Student: The target is a DUF2185 domain-containing protein from Chitinophaga.

Target sequence: MNKQFPDKLTTVVIVTKWVMHKYEPILYVFHHEEDGMWEFTGKTQGIEDEDYNIIGLGEAISLEPDLLDIADLPPGYRAIRRTARGPWQISRLPGEDMHQR

Starting minibinder: MSYEELYNEALELLKELVRLKRKSNNPEIVKKVRELLKAFADAAADDGDEDAEIMEEIVEELKELIEELKEIIEEEEQ

Backbone model:
């Protein structure tokens, strides 16, 4: 519980509208390699562009203090859990953006 | 304009920038995005001292980058 994000708390992070409005707990954490952004999503799949939003990292931590458990997640990695308060499973993000080909 | 108004405007522009950036893999754009994200975080972190001039500069840089990105996306779709 003593982990800290290397980013300032005023860093903006990507969330879904359901996470932002507390309809869904954060289950998926992505630390993107290209631009260094963090992305936090819940159970909803097939997320469309209008369903994304931006908040401060400090606000995200207030919504989900369990993010501190994976604050040292390196760029290019993701953390996934099955349920709120469950253990994080860490793996490397596929380099898929472009990547389809 | 107040700092809060500029801050909120910057957030709206950042949402637009992030959506547009997903449509392009241009490495020069990605670099500019990284730099502007850091500048925004630094300006917003100026603990208790709200600097509207710096935030206004960030807003203007965001607008310029968004326009540049729109042009790149439009060229790529041709």
């Amino acid at each position: 519980m003593n982990k800290q994000f290397p980013d300032k708390l005023t860093t903006v992070v990507i969330v879904t509208k359901w996470v932002m409005h507390k309809y869904e707990p954060i289950l998926y954490v992505f630390h993107h390699e290209e631009d260094g952004m963090w992305e936090f999503t819940g159970k909803t799949q097939g997320i469309e562009d209008e369903d994304y939003n931006i908040i401060g990292l400090g606000e995200a931590i207030s919504l989900e203090p369990d993010l501190l458990d994976i604050a040292d997640l390196p760029p290019g990695y993701r953390a996934i859990r099955r349920t709120a308060r469950g253990p994080w499973q860490i793996s490397r993000l596929p380099g898929e953006d472009m990547h389809q080909r | 304009m107040s700092y809060e108004e500029l801050y909120n405007e910057a957030l709206e522009l950042l949402k637009e920038l992030v959506r547009l950036k997903r449509k392009s893999n241009n490495p020069e754009i990605v670099k500019k995005v990284r730099e502007l994200l850091k500048a925004f975080a630094d300006a917003a972190a100026d603990d208790g001292d709200e600097d509207a001039e710096i935030m206004e500069e960030i807003v203007e840089e965001l607008k310029e980058l968004i326009e540049e990105l729109k042009e790149i996306i439009e060229e790529e779709e041709q």

Every structure and every effect on binding discussed here comes from computation rather than measurement.

Do the binder mutations L14F, R22V and F40I together tighten or loosen the modelled complex?

Tutor: They loosen it greatly, and no reliable pose emerges. In the starting design, our first template, Leu14 and Phe40 rest against the target's Val12, and Arg22 lies against its Tyr52. Reshaping all three may spoil the fit, but no single mutation can be blamed.

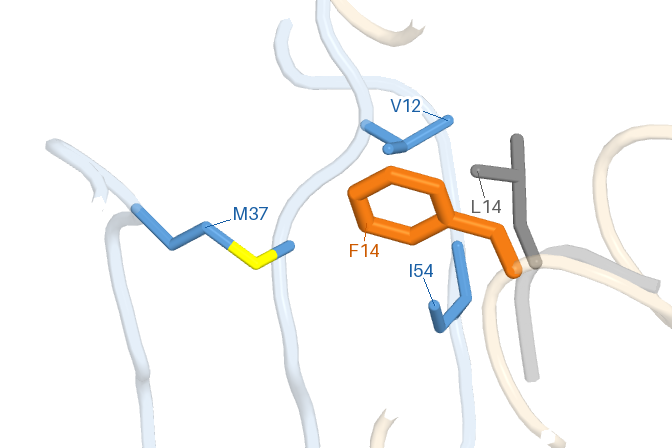
L14F, with the candidate laid onto the template's pose near target Val12, Met37 and Ile54, shows the old side chain in gray, the new in orange and target residues in blue. The close-ups each come from a single predicted structure, whose polar contacts are dashed; the text follows the consensus of the predictions, so the two can differ.

Student: Is it true that L14K, R34E and A45Y would impair recognition of the target?

Tutor: True, predicted recognition suffers badly, with no dependable placement of the binder. Leu14 covers target Val12, Ala45 touches target Thr10, and Arg34 hydrogen-bonds to the backbone of target Glu33 and Glu34 beside Asp35. A charge on a hydrophobic patch and an acid facing an acidic loop are both plausible causes.

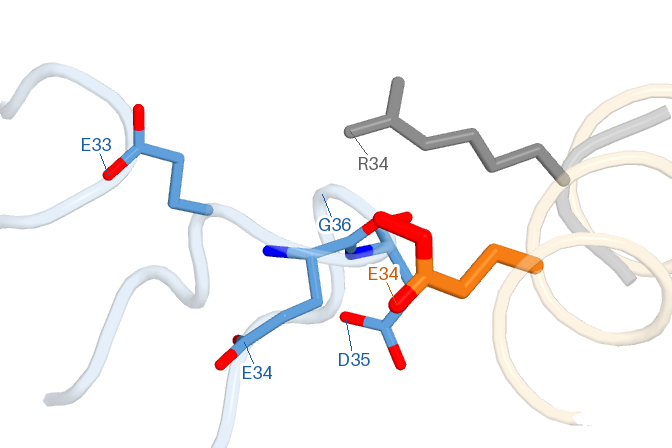
R34E is shown with target Glu33, Glu34, Asp35 and Gly36.

Student: How would L14I alone change engagement with the target?

Tutor: Predicted engagement is about the same. Isoleucine keeps the contact with target Val12 and adds Ile54, while the binder's Arg34 loses its hydrogen bond to target Glu33. A hydrophobic side chain of similar size seems acceptable in this spot on the first helix. We keep the template.

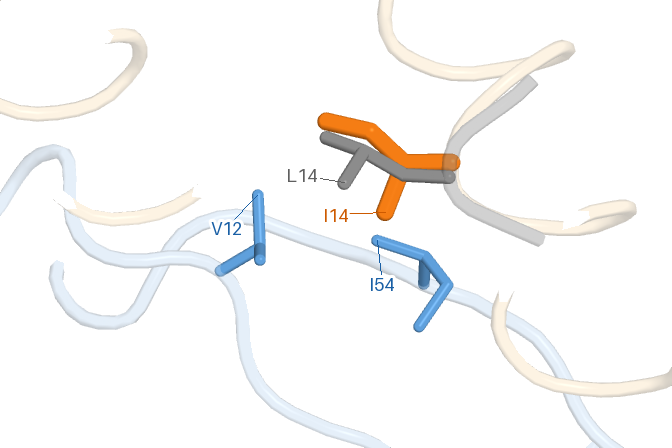
L14I is shown with target Val12 and Ile54.

Student: What would you expect N25K, L37A and D47M to do to binding strength?

Tutor: Probably weaken it a great deal. Leu37, on the second helix, lies against target Met37, whereas alanine only grazes target Val12. Binder loop positions 25 and 47 have little or no target contact before or after. The lost packing is a reasonable suspect, though it is not isolated.

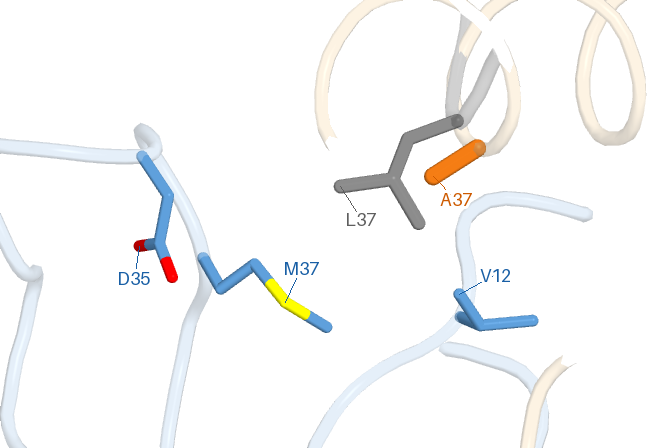
L37A is shown with target Val12, Asp35 and Met37.

Student: Is K21Y favourable or unfavourable for binding?

Tutor: Strongly unfavourable in the prediction. Lys21, on the first helix, forms a salt bridge with target Asp35. Tyrosine still touches and hydrogen-bonds to that aspartate, but has no charge, and the binder's Arg22 shifts from target Tyr52 to Ile14. I infer that a neutral hydrogen bond is a poor substitute for the charge pair.

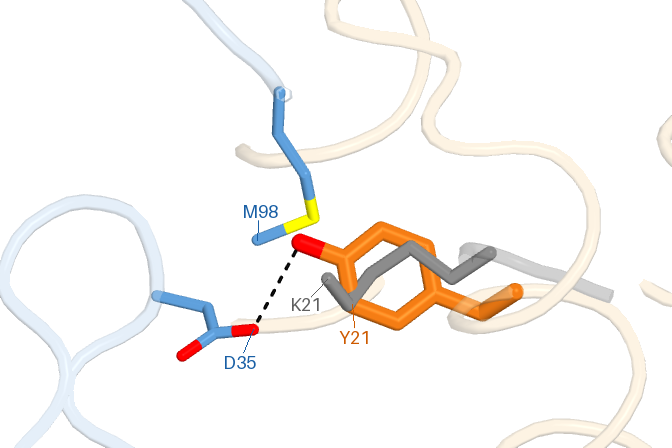
K21Y is shown with target Asp35 and Met98.

Student: In the model, does L37N tighten or loosen the complex?

Tutor: It tightens it. Asparagine lies against target Met37 just as leucine does. The new contacts come from the binder's Arg19, which now hydrogen-bonds to the backbone of target Glu50 and Tyr52. Perhaps the smaller, polar residue lets the helices settle differently, since the local contact doesn't explain the gain. This candidate becomes the template.

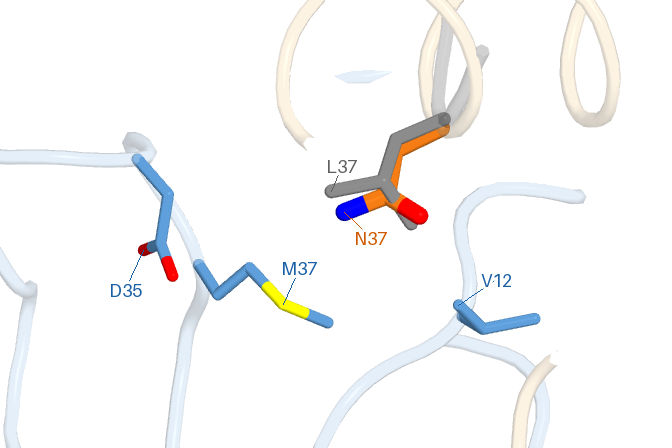
L37N is shown with target Val12, Asp35 and Met37.

Student: Suppose I say that A45Y would impair recognition. Is that true?

Tutor: Yes, predicted recognition is impaired. In this template Ala45 only brushes target Lys8 and Thr10. Tyrosine settles against Lys8, but the binder's Asn37 loses target Met37. The large ring may nudge the second helix out of place, so we stay with alanine.

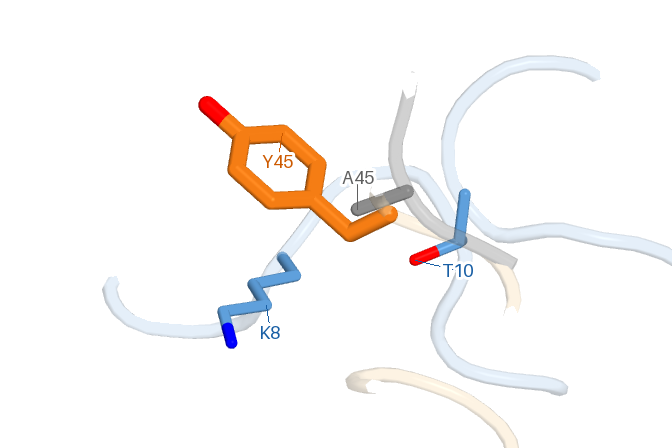
A45Y is shown with target Lys8 and Thr10.

Student: How would R34Y, N37I and A41S change engagement?

Tutor: They weaken predicted engagement sharply. Tyr34 still touches target Asp35 but lacks arginine's hydrogen bonds to the backbone of target Glu33 and Glu34. Ile37 adds a contact with target Val12, and Ser41 adds hydrogen bonds to target Thr10 and Thr11. Meanwhile the binder's Arg19 lets go of target Asp49 and the Glu50 backbone. The additions apparently cannot repay the losses at the acidic residues.

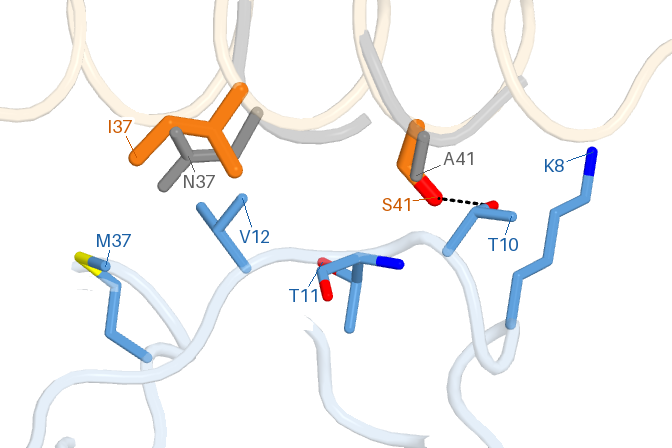
A41S and N37I are shown with target Thr10, Thr11, Val12 and Met37.

Student: What do you expect D47P to do to binding, if anything?

Tutor: Probably weaken it. Neither residue has a lasting target contact at this binder loop position, yet the binder's Arg22 loses a hydrogen bond to target Tyr52. Proline restricts the backbone and could act indirectly, but the contacts leave the cause unclear.

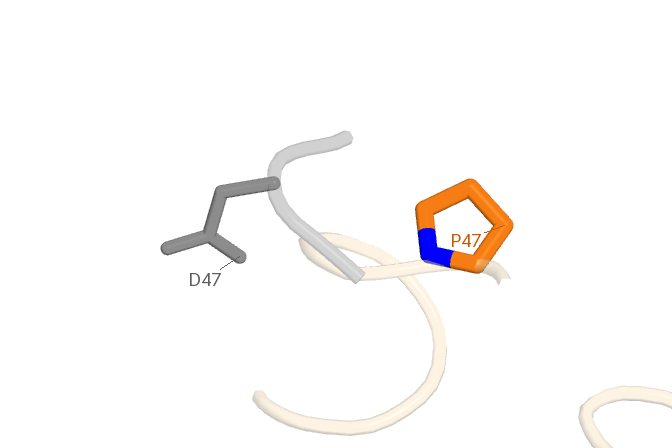
D47P is shown with the old binder laid onto the new pose and no target residue close enough to draw.

Student: Are V18I, K21R and R34Y together favourable or unfavourable?

Tutor: Unfavourable, as modelled. Val18 nestles among target Ile14, Met37 and Ile54, while isoleucine keeps only the first two. Arg21 pairs with both target Glu34 and Asp35, but Tyr34 again lacks the backbone hydrogen bonds, and Arg19 loses its bonds to target Asp49 and Glu50. An extra salt bridge does not ensure a better candidate.

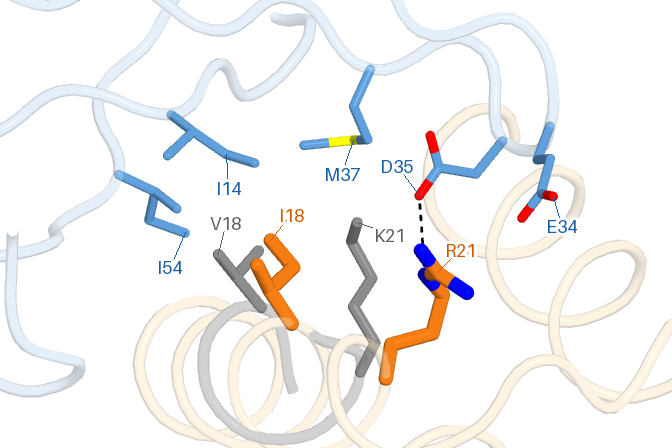
V18I and K21R are shown with target Ile14, Glu34, Asp35, Met37 and Ile54.

Student: Do L11M, K23R and N25R tighten or loosen the computed complex?

Tutor: They tighten it. Met11 packs against target Val12 and Ile54, which leucine hardly reaches. Arg25 forms a salt bridge from the binder's loop to target Glu34, where asparagine has no stable contact. Arg23, however, gives up lysine's salt bridge with target Asp49. Either new contact might account for the gain. All three mutations join Asn37 in the template.

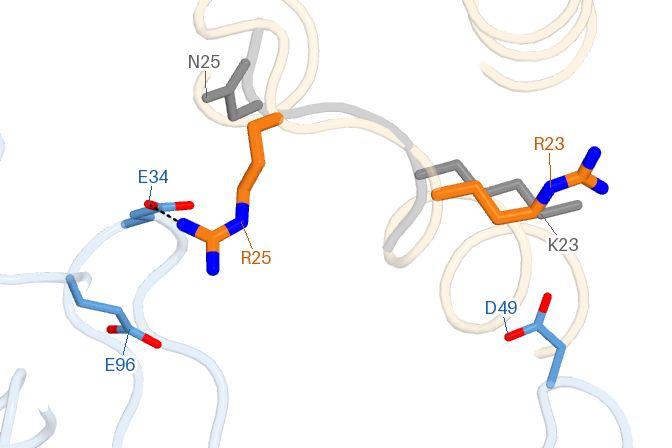
N25R and K23R are shown with target Glu34, Asp49 and Glu96.

Student: True or false: M11L, K21R and S24I would impair recognition?

Tutor: True, according to the prediction. Leu11 draws back from target Val12 and Ile54, Arg21 preserves the salt bridge with target Asp35, and binder position 24 stays clear of the target. The binder's Lys15 and Arg19 also lose packing against target Asn53 and Tyr52, respectively. The first helix may sit less well, though which mutation causes that is uncertain.

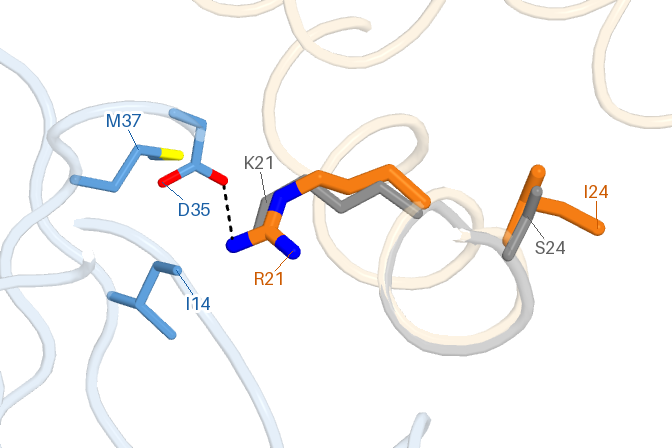
K21R and S24I are shown with target Ile14, Asp35 and Met37.

Student: How would K15Q, K21R and S24I affect engagement?

Tutor: Modelled engagement weakens. Gln15 keeps lysine's packing against target Asn53 and Ile54 and adds a hydrogen bond to the Ile54 backbone. Arg21 reaches target Glu39 as well as Asp35, Ile24 makes no lasting contact, and Arg19 again stops packing against target Tyr52. The contacts hardly explain the decline, but sharing K21R and S24I with the previous candidate casts suspicion on that pair.

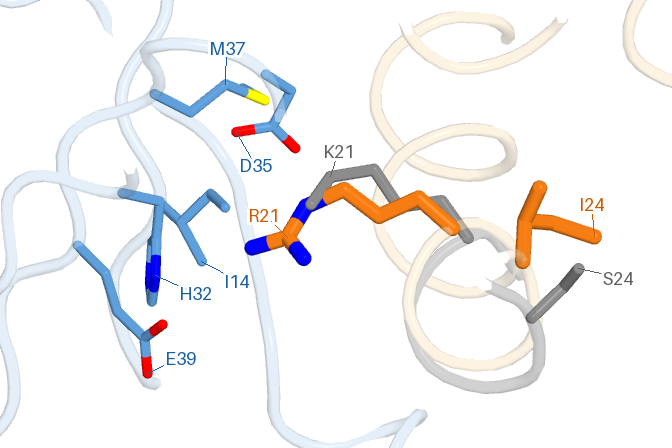
K21R and S24I are shown with target Asp35, Met37 and Glu39.

Student: What would you expect from M11L by itself?

Tutor: Probably no real change in binding. Leucine only skims target Val12 and Ile54, so methionine's closer packing seems dispensable. That points to K23R, N25R or both as the source of the earlier gain, and to K21R, S24I or both as the trouble when combined with M11L. The template keeps Met11.

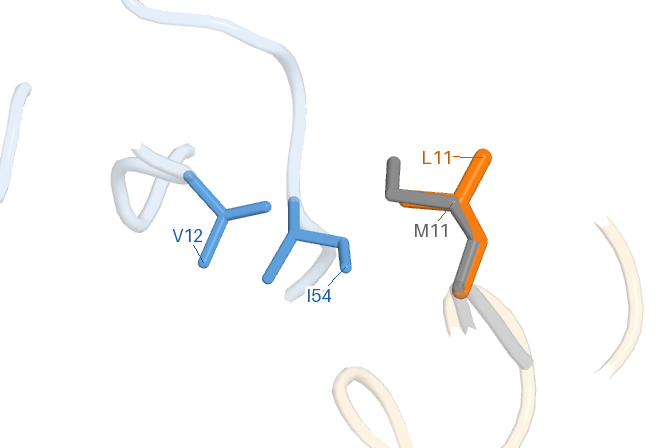
M11L is shown with target Val12 and Ile54.

Student: Would you call K21M, R22Y and A41R favourable or unfavourable?

Tutor: Very unfavourable in the model, which finds no convincing pose. The candidate removes Lys21's salt bridge to target Asp35 and Arg22's to target Glu39. It also puts a long side chain at binder position 41, where alanine sits close enough to bond through its backbone to target Thr10. Lost charge pairing and crowding could both contribute.

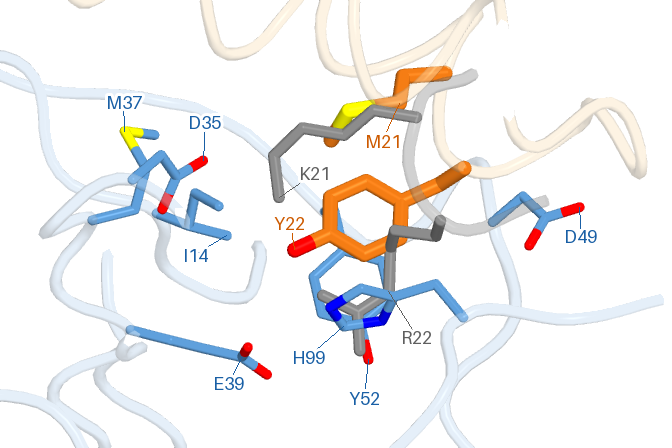
R22Y and K21M are shown with target Asp35, Glu39 and Tyr52.

Student: Is the modelled complex tighter or looser with L14A, K21R and R25K?

Tutor: Looser. Ala14 loses leucine's contact with target Val12. Arg21 and Lys25 remain positive, yet the salt bridges to target Asp35 and Glu34 disappear, with Lys25 only brushing target Glu96 and Asp97. The binder's Asn37 also leaves target Met37. Keeping a charge evidently doesn't guarantee keeping its partner.

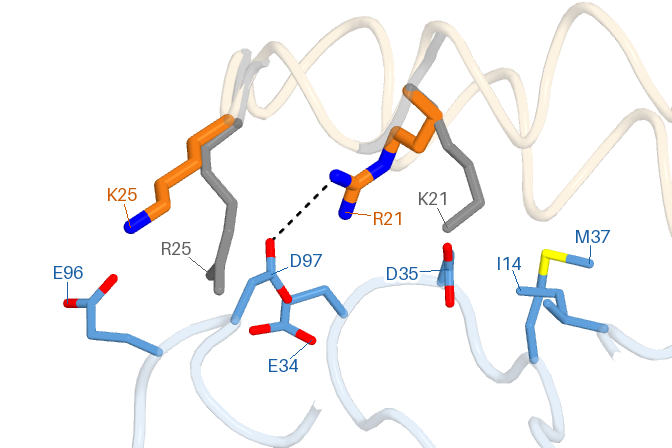
R25K and K21R are shown with target Glu34, Asp35, Glu96 and Asp97.

Student: Would it be true to say that M11L, L14Y and V18Q impair recognition?

Tutor: Yes, predicted recognition declines. Leu11 makes little contact, Tyr14 touches target Val12 and Ile54, and Gln18 retains target Ile14 and Met37 but loses Ile54. The binder's Lys15 comes away from target Asn53 and Ile54, although Arg22 gains a salt bridge to target Asp49. Since M11L alone is neutral, I suspect the bulkier, more polar residues on this hydrophobic patch.

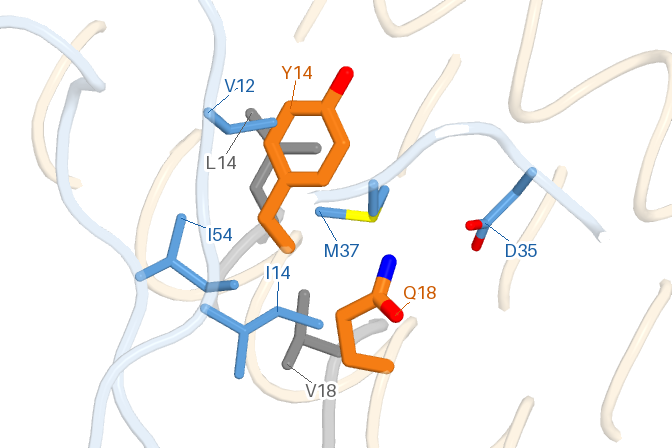
V18Q and L14Y are shown with target Val12, Ile14, Met37 and Ile54.

Student: How would V18T, R22Y and R23Q change engagement?

Tutor: They greatly weaken it in the prediction. Thr18 keeps target Ile14 but loses Met37 and Ile54. Tyr22 also lies against Ile14, without arginine's salt bridge to target Glu39 or hydrogen bond to target Tyr52. Gln23, like arginine, scarcely reaches target Asp49. The binder's Leu14 and Arg19 lose contacts too, so hydrophobic packing and polar anchoring seem to fail together.

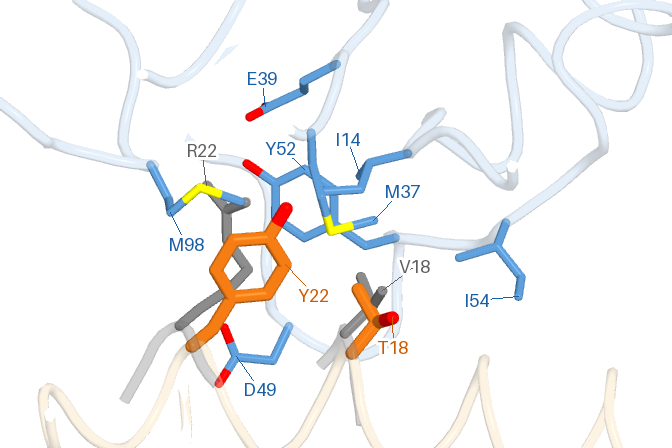
R22Y and V18T are shown with target Ile14, Met37, Glu39, Tyr52 and Ile54.

Student: Which design is best overall, and what does this target want from a binder?

Tutor: The best is the template carrying L11M, K23R, N25R and L37N. It is predicted to bind better than the starting design, with a confidently modelled interface.

Final sequence: MSYEELYNEAMELLKELVRLKRRSRNPEIVKKVRELNKAFADAAADDGDEDAEIMEEIVEELKELIEELKEIIEEEEQ

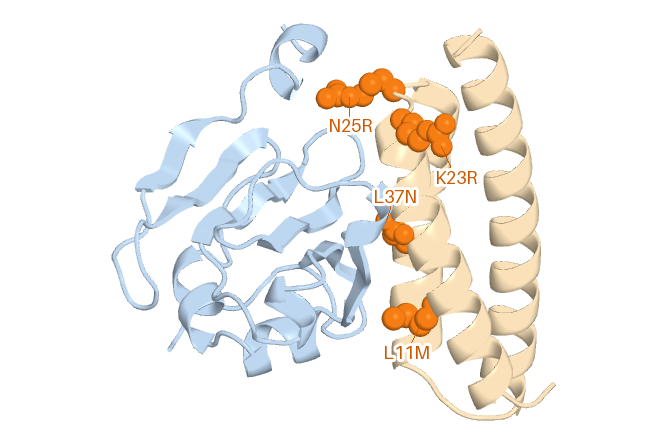
The final complex shows the target in pale blue, the binder in pale orange and the side chains that differ from the start as orange spheres.

Tutor: The predictions favor a hydrophobic centre on the target's strands. Binder Val18 fits against target Ile14, Met37 and Ile54, while binder Leu14 and Phe40 cover target Val12. Isoleucine also serves at binder position 14, and leucine or methionine at 11. At binder position 37, polar asparagine does better than leucine.

Around that centre, they favor positive side chains facing the target's acidic residues: Lys21 to Asp35, Arg22 to Glu39 and Tyr52, Arg25 to Glu34, Arg34 to the backbone of Glu33 and Glu34, and Arg19 to the backbone of Asp49, Glu50 and Tyr52. On the second helix, binder Asp42 pairs with target Lys8, and alanines at 41 and 44 sit close to target Thr10.

The single mutations argue against tyrosine at binder positions 21 and 45 and proline at 47. Every candidate that replaces Val18, Arg22 or Arg34, or puts arginine at 21, also fares worse in the model, though always with other mutations present, so those warnings are less certain.